# Editing a minibinder against a bacterial methyltransferase

The target, a putative bacterial S-adenosylmethionine-dependent methyltransferase, posed a problem of mixed chemistry. Its site combined a helix bearing both greasy and charged side chains with an adjoining loop and strand. A partner had to cover nonpolar surface while accommodating the polar groups beside it.

Target sequence: MSQDDIFFACEGDAWFRRNKAALGNHVDWPSRMFDMLGNRAEILDVAELGCANGWRLNGLANKTKGRLVGVDASKEAILDGSLRYPRLQLHHGLLTNLPIEGEFDLVIVNFVFHWIDRSTLATSLAEVDRVTRDGGFLILGDFLPNFSQRVPYHHLSEKSVYTYKQDYACLFLALGTYREVARITFNHDHPSPTIKSSPSEQRAVCVVLQKSLQGYYHDISHSSG

Starting 63-residue minibinder: MSEELERLLLRIERLVKQGFDREDIEEALEEFFEELKENGGSDDDIDMLELVLEFVKEFTEKK

Predicted structure:
Amino acid sequence: MSQDDIFFACEGDAWFRRNKAALGNHVDWPSRMFDMLGNRAEILDVAELGCANGWRLNGLANKTKGRLVGVDASKEAILDGSLRYPRLQLHHGLLTNLPIEGEFDLVIVNFVFHWIDRSTLATSLAEVDRVTRDGGFLILGDFLPNFSQRVPYHHLSEKSVYTYKQDYACLFLALGTYREVARITFNHDHPSPTIKSSPSEQRAVCVVLQKSLQGYYHDISHSSG
Amino acid sequence: MSEELERLLLRIERLVKQGFDREDIEEALEEFFEELKENGGSDDDIDMLELVLEFVKEFTEKK
């Protein structure tokens, strides 16, 4: 049973129950990075992958007229958000096979990759890439220690479930079809609205990438001779 | 039927089409309306909950 299956079956709901009351009551860098984008008016369709009950997406409801689509592993979160937030289209699912159609001008994945099973990481990256429109933006938030870490997940310490802390933005940059627009590092353990340096074990990042497939390759012609 | 009720029924229909079972939808609705009641809800909210629960029962049985 993969880590993804455990979150889909039970831990997603457990996490939502523990965190529901605190959602939206803190500094939220993905929302701030969205607000800083100079071309926000061109962002119509937004997806958040790992959206919980959709609280962040709902915060965008007055900032775009397009689709606001969320996917989360927690059945309880999707039920709660579907009743609570009429503007959203929420789906119960996993990043390995997103139950959503089409492409989006903005895709947000915040503190999700660190719990994806390493055996499905590549598939999940491919699905995130698939739903990000050419020319669209990808906002990634996660831990960013000095070197990759596999940390036992304390809520499931008796199972082989880990938090994988690493640079996830570099995986998309390595494809060559994403350009970094901005990043902000912050202290995950001591949130602040100001920019501060953080020790490796407390450092997190919010990165904005832009997909540019059409502009990446230079066509080469052969002259007849 | 009010616009608010109609919009709520549409959201419930989408949940059913995604494969959520009746019991999960009913439990979520009861929790949602209990929260509305705690935040200043009225007797009309209780009547609405009963109508919506009957809709869920009927809609899922015709599936």

Every structure and binding effect described here was computed, not measured. Each design was built from the baseline, the best design up to that point. Edits always refer to the binder.

## Design 1

Judged against the baseline, L8I+R11K+L29I conferred greatly diminished predicted binding. In the binder's first helix, Leu8 had grazed target Leu83, and Arg11 had hydrogen-bonded to the backbone of target Ser82 and Leu83. Leu29, in the second helix, had rested against the same leucine. The edits looked conservative, but no reliable complex emerged to explain the loss.

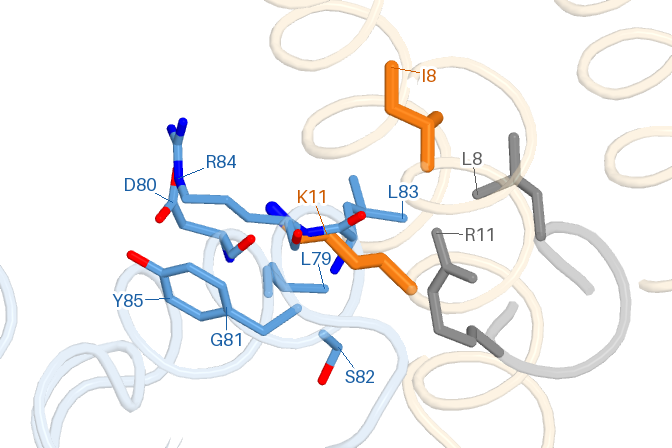
R11K and L8I on the baseline's pose near target Ser82 and Leu83, with old side chains gray, new ones orange and target residues blue. In every panel, a dashed line is a polar contact in that particular model; the text follows the consensus of the predictions, so the two can differ.

## Design 2

What I12K+R14K+E35A did to predicted binding was weaken it sharply, leaving the pose uncertain. Binder Ile12 and Arg14 had only brushed target Leu83 and Leu88, respectively. Alanine could not replace the salt bridge from Glu35, in the second helix, to target Arg84, which may have contributed.

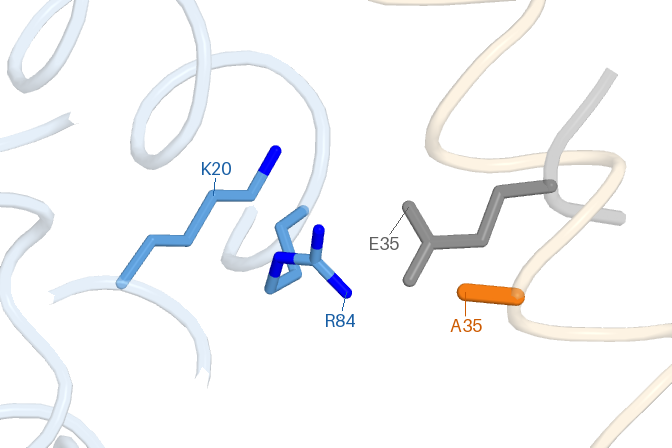
E35A with target Lys20 and Arg84.

## Design 3

For L8A+R11Y+E31P, the predicted call was much weaker binding, without a dependable pose. The edits removed binder Arg11's hydrogen-bonding guanidinium and Glu31's salt bridge to target Lys20. Proline, lacking a backbone NH, may also have disrupted the second helix.

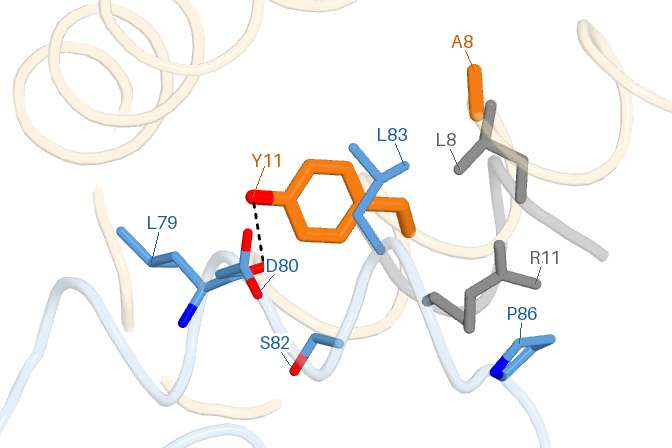
R11Y and L8A near target Ser82, Leu83 and Pro86.

## Design 4

Against the baseline, L8W+R14V+F20A gave far poorer predicted binding and no trustworthy placement. Phe20, in the loop between the binder's helices, had lain against target Lys75, Ile78, Leu79 and His92. Alanine could hardly cover that patch, although the other edits may have mattered too.

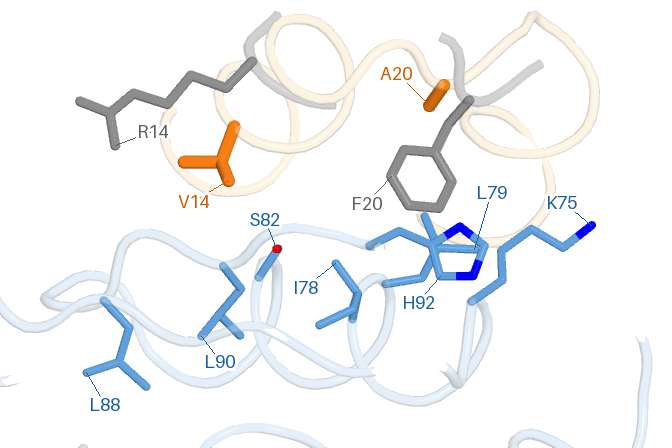
F20A and R14V on the baseline's pose near target Ile78, Leu79 and His92.

## Design 5

The effect of L8G+Q18L+L29F was to weaken predicted binding greatly, and the pose became unclear. Gln18, late in the binder's first helix, had hydrogen-bonded to the backbone of target Leu90, which a leucine side chain cannot do. Glycine might also have loosened that helix.

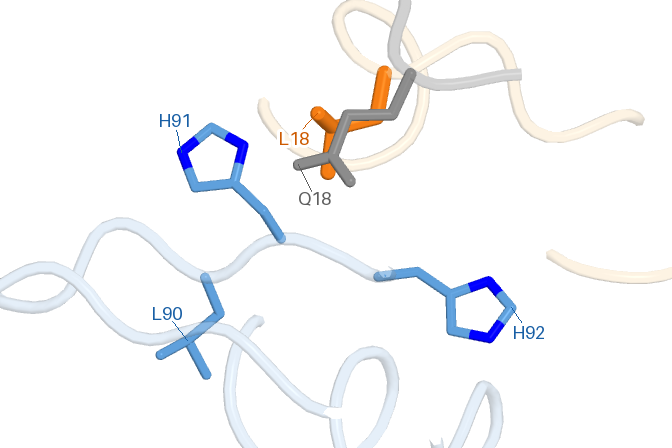
Q18L on the baseline's pose beside target Leu90, His91 and His92.

## Design 6

R11A+I12E+F32Y drew a prediction of essentially unchanged binding. Binder Ala11 lost arginine's backbone hydrogen bonds and Glu12 made no lasting contact, while Tyr32, like phenylalanine, lay against target Leu83 and Arg84. Binder Asp24 and Glu31 lost their salt bridges to target Lys75 and Lys20.

New packing by binder Arg7 on target Pro86 and binder Leu8 on target Leu83 perhaps compensated, though Arg7 also approached the like-charged target Arg87. The lost polar contacts thus seemed replaceable. The edits were not kept.

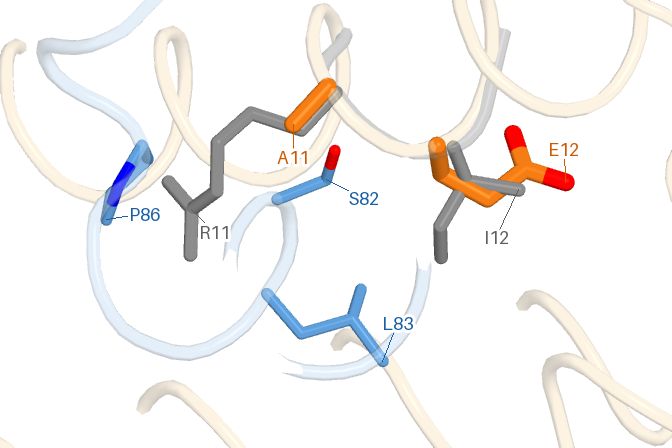
R11A and I12E with target Ser82, Leu83 and Pro86.

## Design 7

Relative to the baseline, R11M+F20M+E35M conferred diminished predicted binding. Binder Met11 exchanged hydrogen bonds for packing on target Ser82 and Leu83, and Met35 merely skimmed target Arg84, without a salt bridge. Met20 reached the same residues as phenylalanine, but a flexible chain may have covered them less well than a ring.

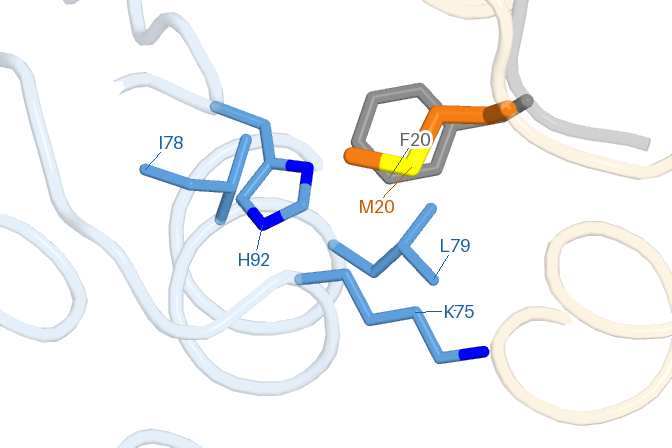
F20M with target Lys75, Ile78, Leu79 and His92.

## Design 8

What R11H+L15R+Q18Y did was lower predicted binding steeply, with no credible pose. Leu15, in the binder's first helix, had sat against target Leu79 and Ser82. Arginine plausibly brought charge into a largely nonpolar contact, while tyrosine displaced Gln18's hydrogen-bonding amide.

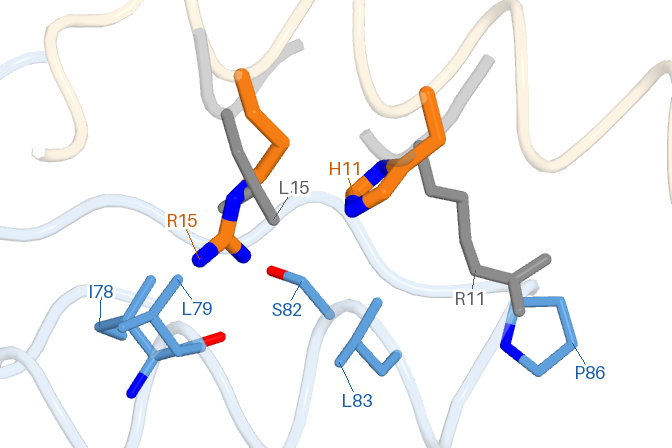
R11H and L15R on the baseline's pose near target Leu79, Ser82 and Leu83.

## Design 9

For Q18H+L29I+F32I, the prediction was reduced binding. Binder His18 made no persistent contact, so the bond to target Leu90 disappeared, although both isoleucines kept their predecessors' partners. Binder Phe20 left target His92, and Asp24 lost its salt bridge. New contacts with target Lys75, Leu79 and Leu83 apparently did not make up the difference.

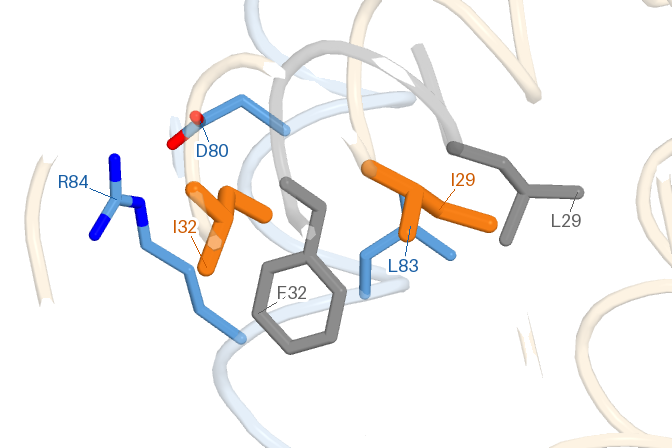
F32I and L29I with target Asp80, Leu83 and Arg84.

## Design 10

Compared with the baseline, R11Y+R14Y+Q18M showed much weaker predicted binding and could not be placed reliably. Bulky rings replaced flexible arginines along the binder's first helix, and methionine could not reproduce Gln18's bond to the target strand. Either change could have contributed.

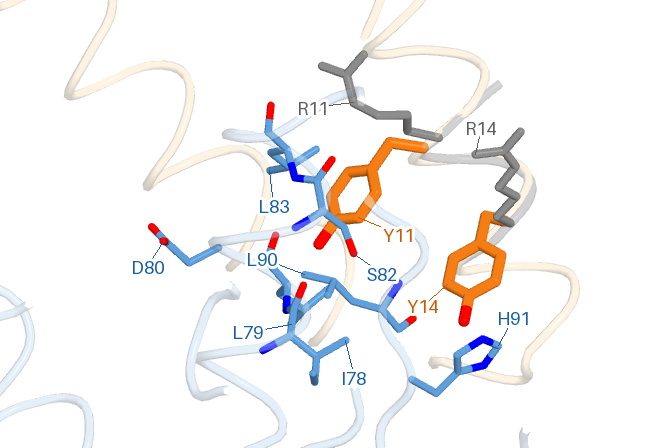
R11Y and R14Y on the baseline's pose near target Ser82, Leu83 and Leu90.

## Design 11

What L8V+F20Q+F32W did to predicted binding was cut it severely, leaving the arrangement unresolved. Glutamine put a polar amide where binder Phe20 had covered target Ile78 and Leu79. Tryptophan may have been too large for Phe32's place beside target Leu83 and Arg84.

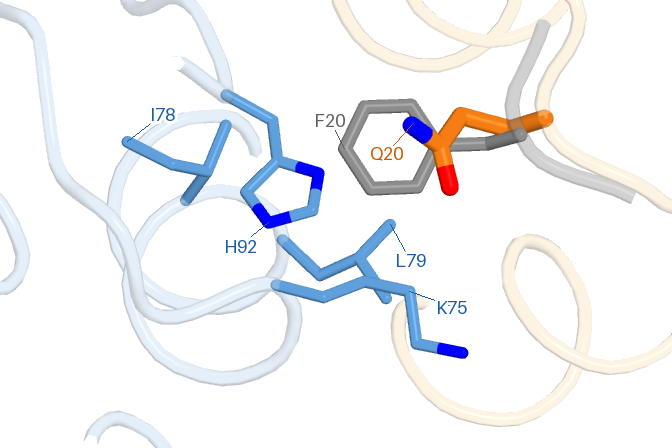
F20Q on the baseline's pose with target Lys75, Ile78, Leu79 and His92.

## Design 12

The predicted call on L15E+Q18E+E35F was a large loss of binding, with no convincing pose. Binder Glu15 put charge where leucine had met target Leu79, and Phe35 could not pair ionically with target Arg84. Glu18 retained glutamine's shape but lost its ability to donate a side-chain hydrogen bond.

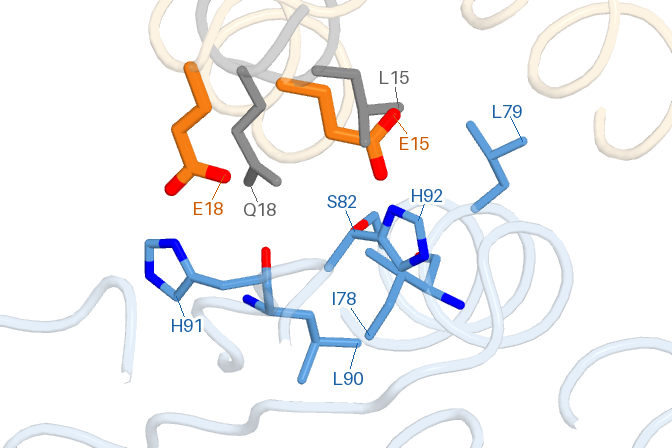
Q18E and L15E on the baseline's pose near target Leu79, Ser82 and Leu90.

## Design 13

Judged against the baseline, Q18Y+F20L+E31L conferred far weaker predicted binding, and its placement was doubtful. The binder gave up the amide facing target Leu90, the ring over target Ile78 and Leu79, and the charge paired with target Lys20. Their separate costs could not be told apart.

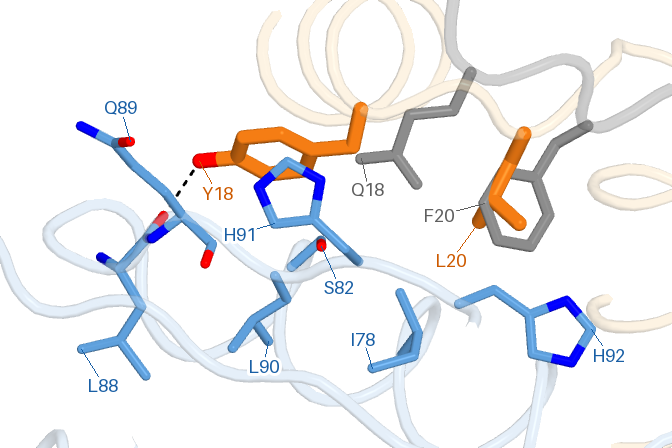
F20L and Q18Y near target Ile78, Leu90 and His92.

## Design 14

What L8R+D24R+E31M did to predicted binding was strengthen it. Where leucine had only grazed target Leu83, binder Arg8 hydrogen-bonded to that residue's backbone and lay against target Pro86, as did Arg7. Binder Arg11 shifted its hydrogen bonds to the backbone of target Pro86 and Leu88.

In the second helix, Arg24 only brushed target Leu79 and Met31 made no stable contact, so their predecessors' salt bridges were gone. Fuller engagement of the target loop probably outweighed that, though no edit was tested alone. This design became the baseline.

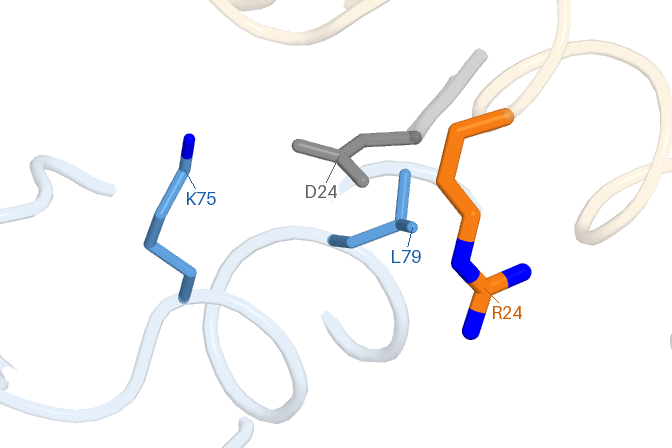
D24R with target Lys75 and Leu79.

## Design 15

For E23R+R24D+L36Y, the predicted call was sharply reduced binding. Binder positions 23 and 36 had no consistent target contact before or after, and restoring Asp24 did not restore its salt bridge. Binder Ile12 and Phe32 lost their packing on target Leu83, and Leu15 left target Ile78. That suggested an indirect shift, which the edited residues' own contacts did not explain.

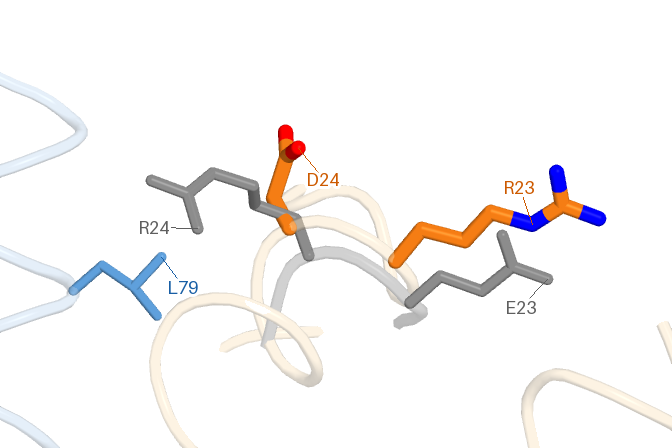
R24D and E23R with target Leu79.

## Design 16

Against the baseline, R7N+A28G+F32M conferred greatly diminished predicted binding. Binder Asn7 no longer held target Pro86, and Gly28 lost alanine's contact with target Leu79, only grazing Leu83. Met32 kept phenylalanine's partners, but binder Leu15 left target Ile78. Thinner packing and a more flexible second helix were plausible causes.

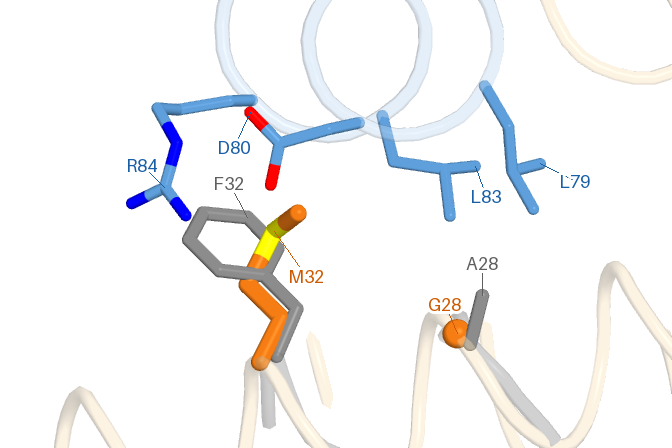
F32M and A28G with target Leu79, Asp80, Leu83 and Arg84.

## Design 17

The effect of R7G+F20V+F32W was to weaken predicted binding drastically, leaving no reliable pose. Glycine removed the binder side chain that had lain on target Pro86, valine shrank the cover over target Ile78 and Leu79, and tryptophan may have crowded target Leu83.

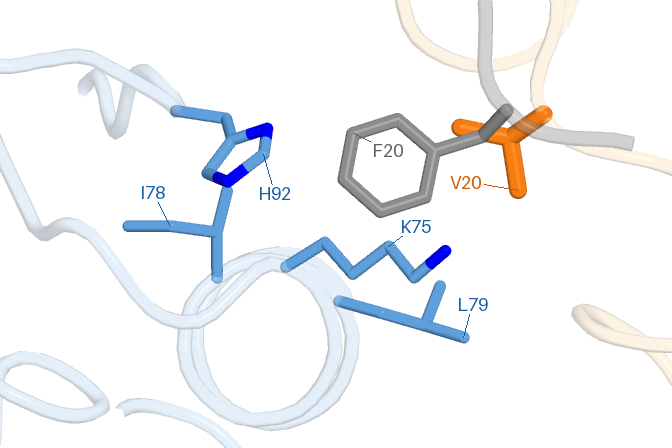
F20V with target Lys75, Ile78, Leu79 and His92.

## Design 18

R11S+F20Y+A28R drew a prediction of enhanced binding. Binder Tyr20 kept a ring against target Lys75, Ile78 and Leu79, losing His92 but adding a hydrogen bond to the Lys75 backbone. Binder Arg28 stretched across target Leu79 and Leu83 and formed a salt bridge with target Asp80, despite nearing the like-charged target Lys20.

Ser11 lost arginine's hydrogen bonds and touched the target only lightly. The gains at binder positions 20 and 28 likely outweighed this, though their shares were unknown. All three edits were kept.

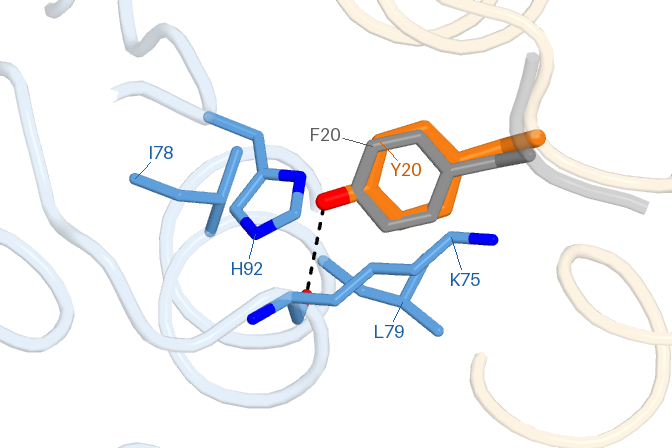
F20Y with target Lys75, Ile78, Leu79 and His92.

## What the predictions favored

Design 18 was the best overall, carrying L8R+R11S+F20Y+D24R+A28R+E31M. Its modelled interface was confident, and its predicted binding far exceeded that of the start.

Final sequence: MSEELERRLLSIERLVKQGYDRERIEERLEMFFEELKENGGSDDDIDMLELVLEFVKEFTEKK

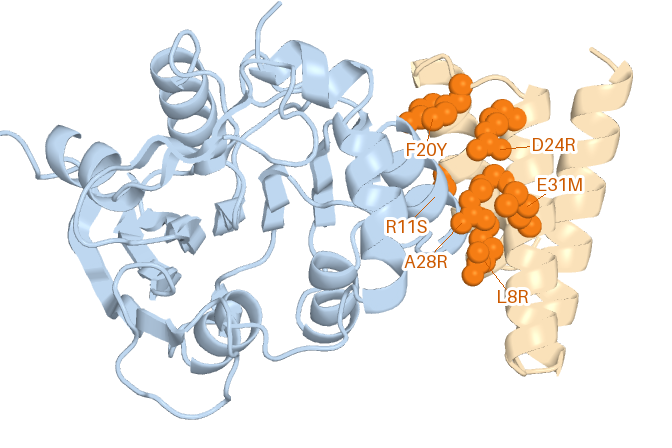
The final complex, with the target pale blue, the binder pale orange and side chains differing from the start shown as orange spheres.

Because edits always came in groups, each preference remained an inference. The predictions favored nonpolar cover for target Ile78, Leu79 and Leu83, supplied by binder Ile12, Leu15 and Leu29 together with phenylalanine or tyrosine at positions 20 and 32.

Around that core, they favored long polar side chains: binder Arg7 and Arg8 on target Pro86, with Arg8 also bonding to the Leu83 backbone, and Gln18 bonding to the backbone of target Leu90 and His92. Binder Arg28 and Glu35 matched the charges of target Asp80 and Arg84. Arg11 and the original salt bridges from positions 24 and 31 appeared dispensable.

The predictions argued against charge at binder position 15, nonaromatic residues at 20 or 32, tryptophan at 32, replacing Gln18 or Glu35, and glycine or proline within the helices.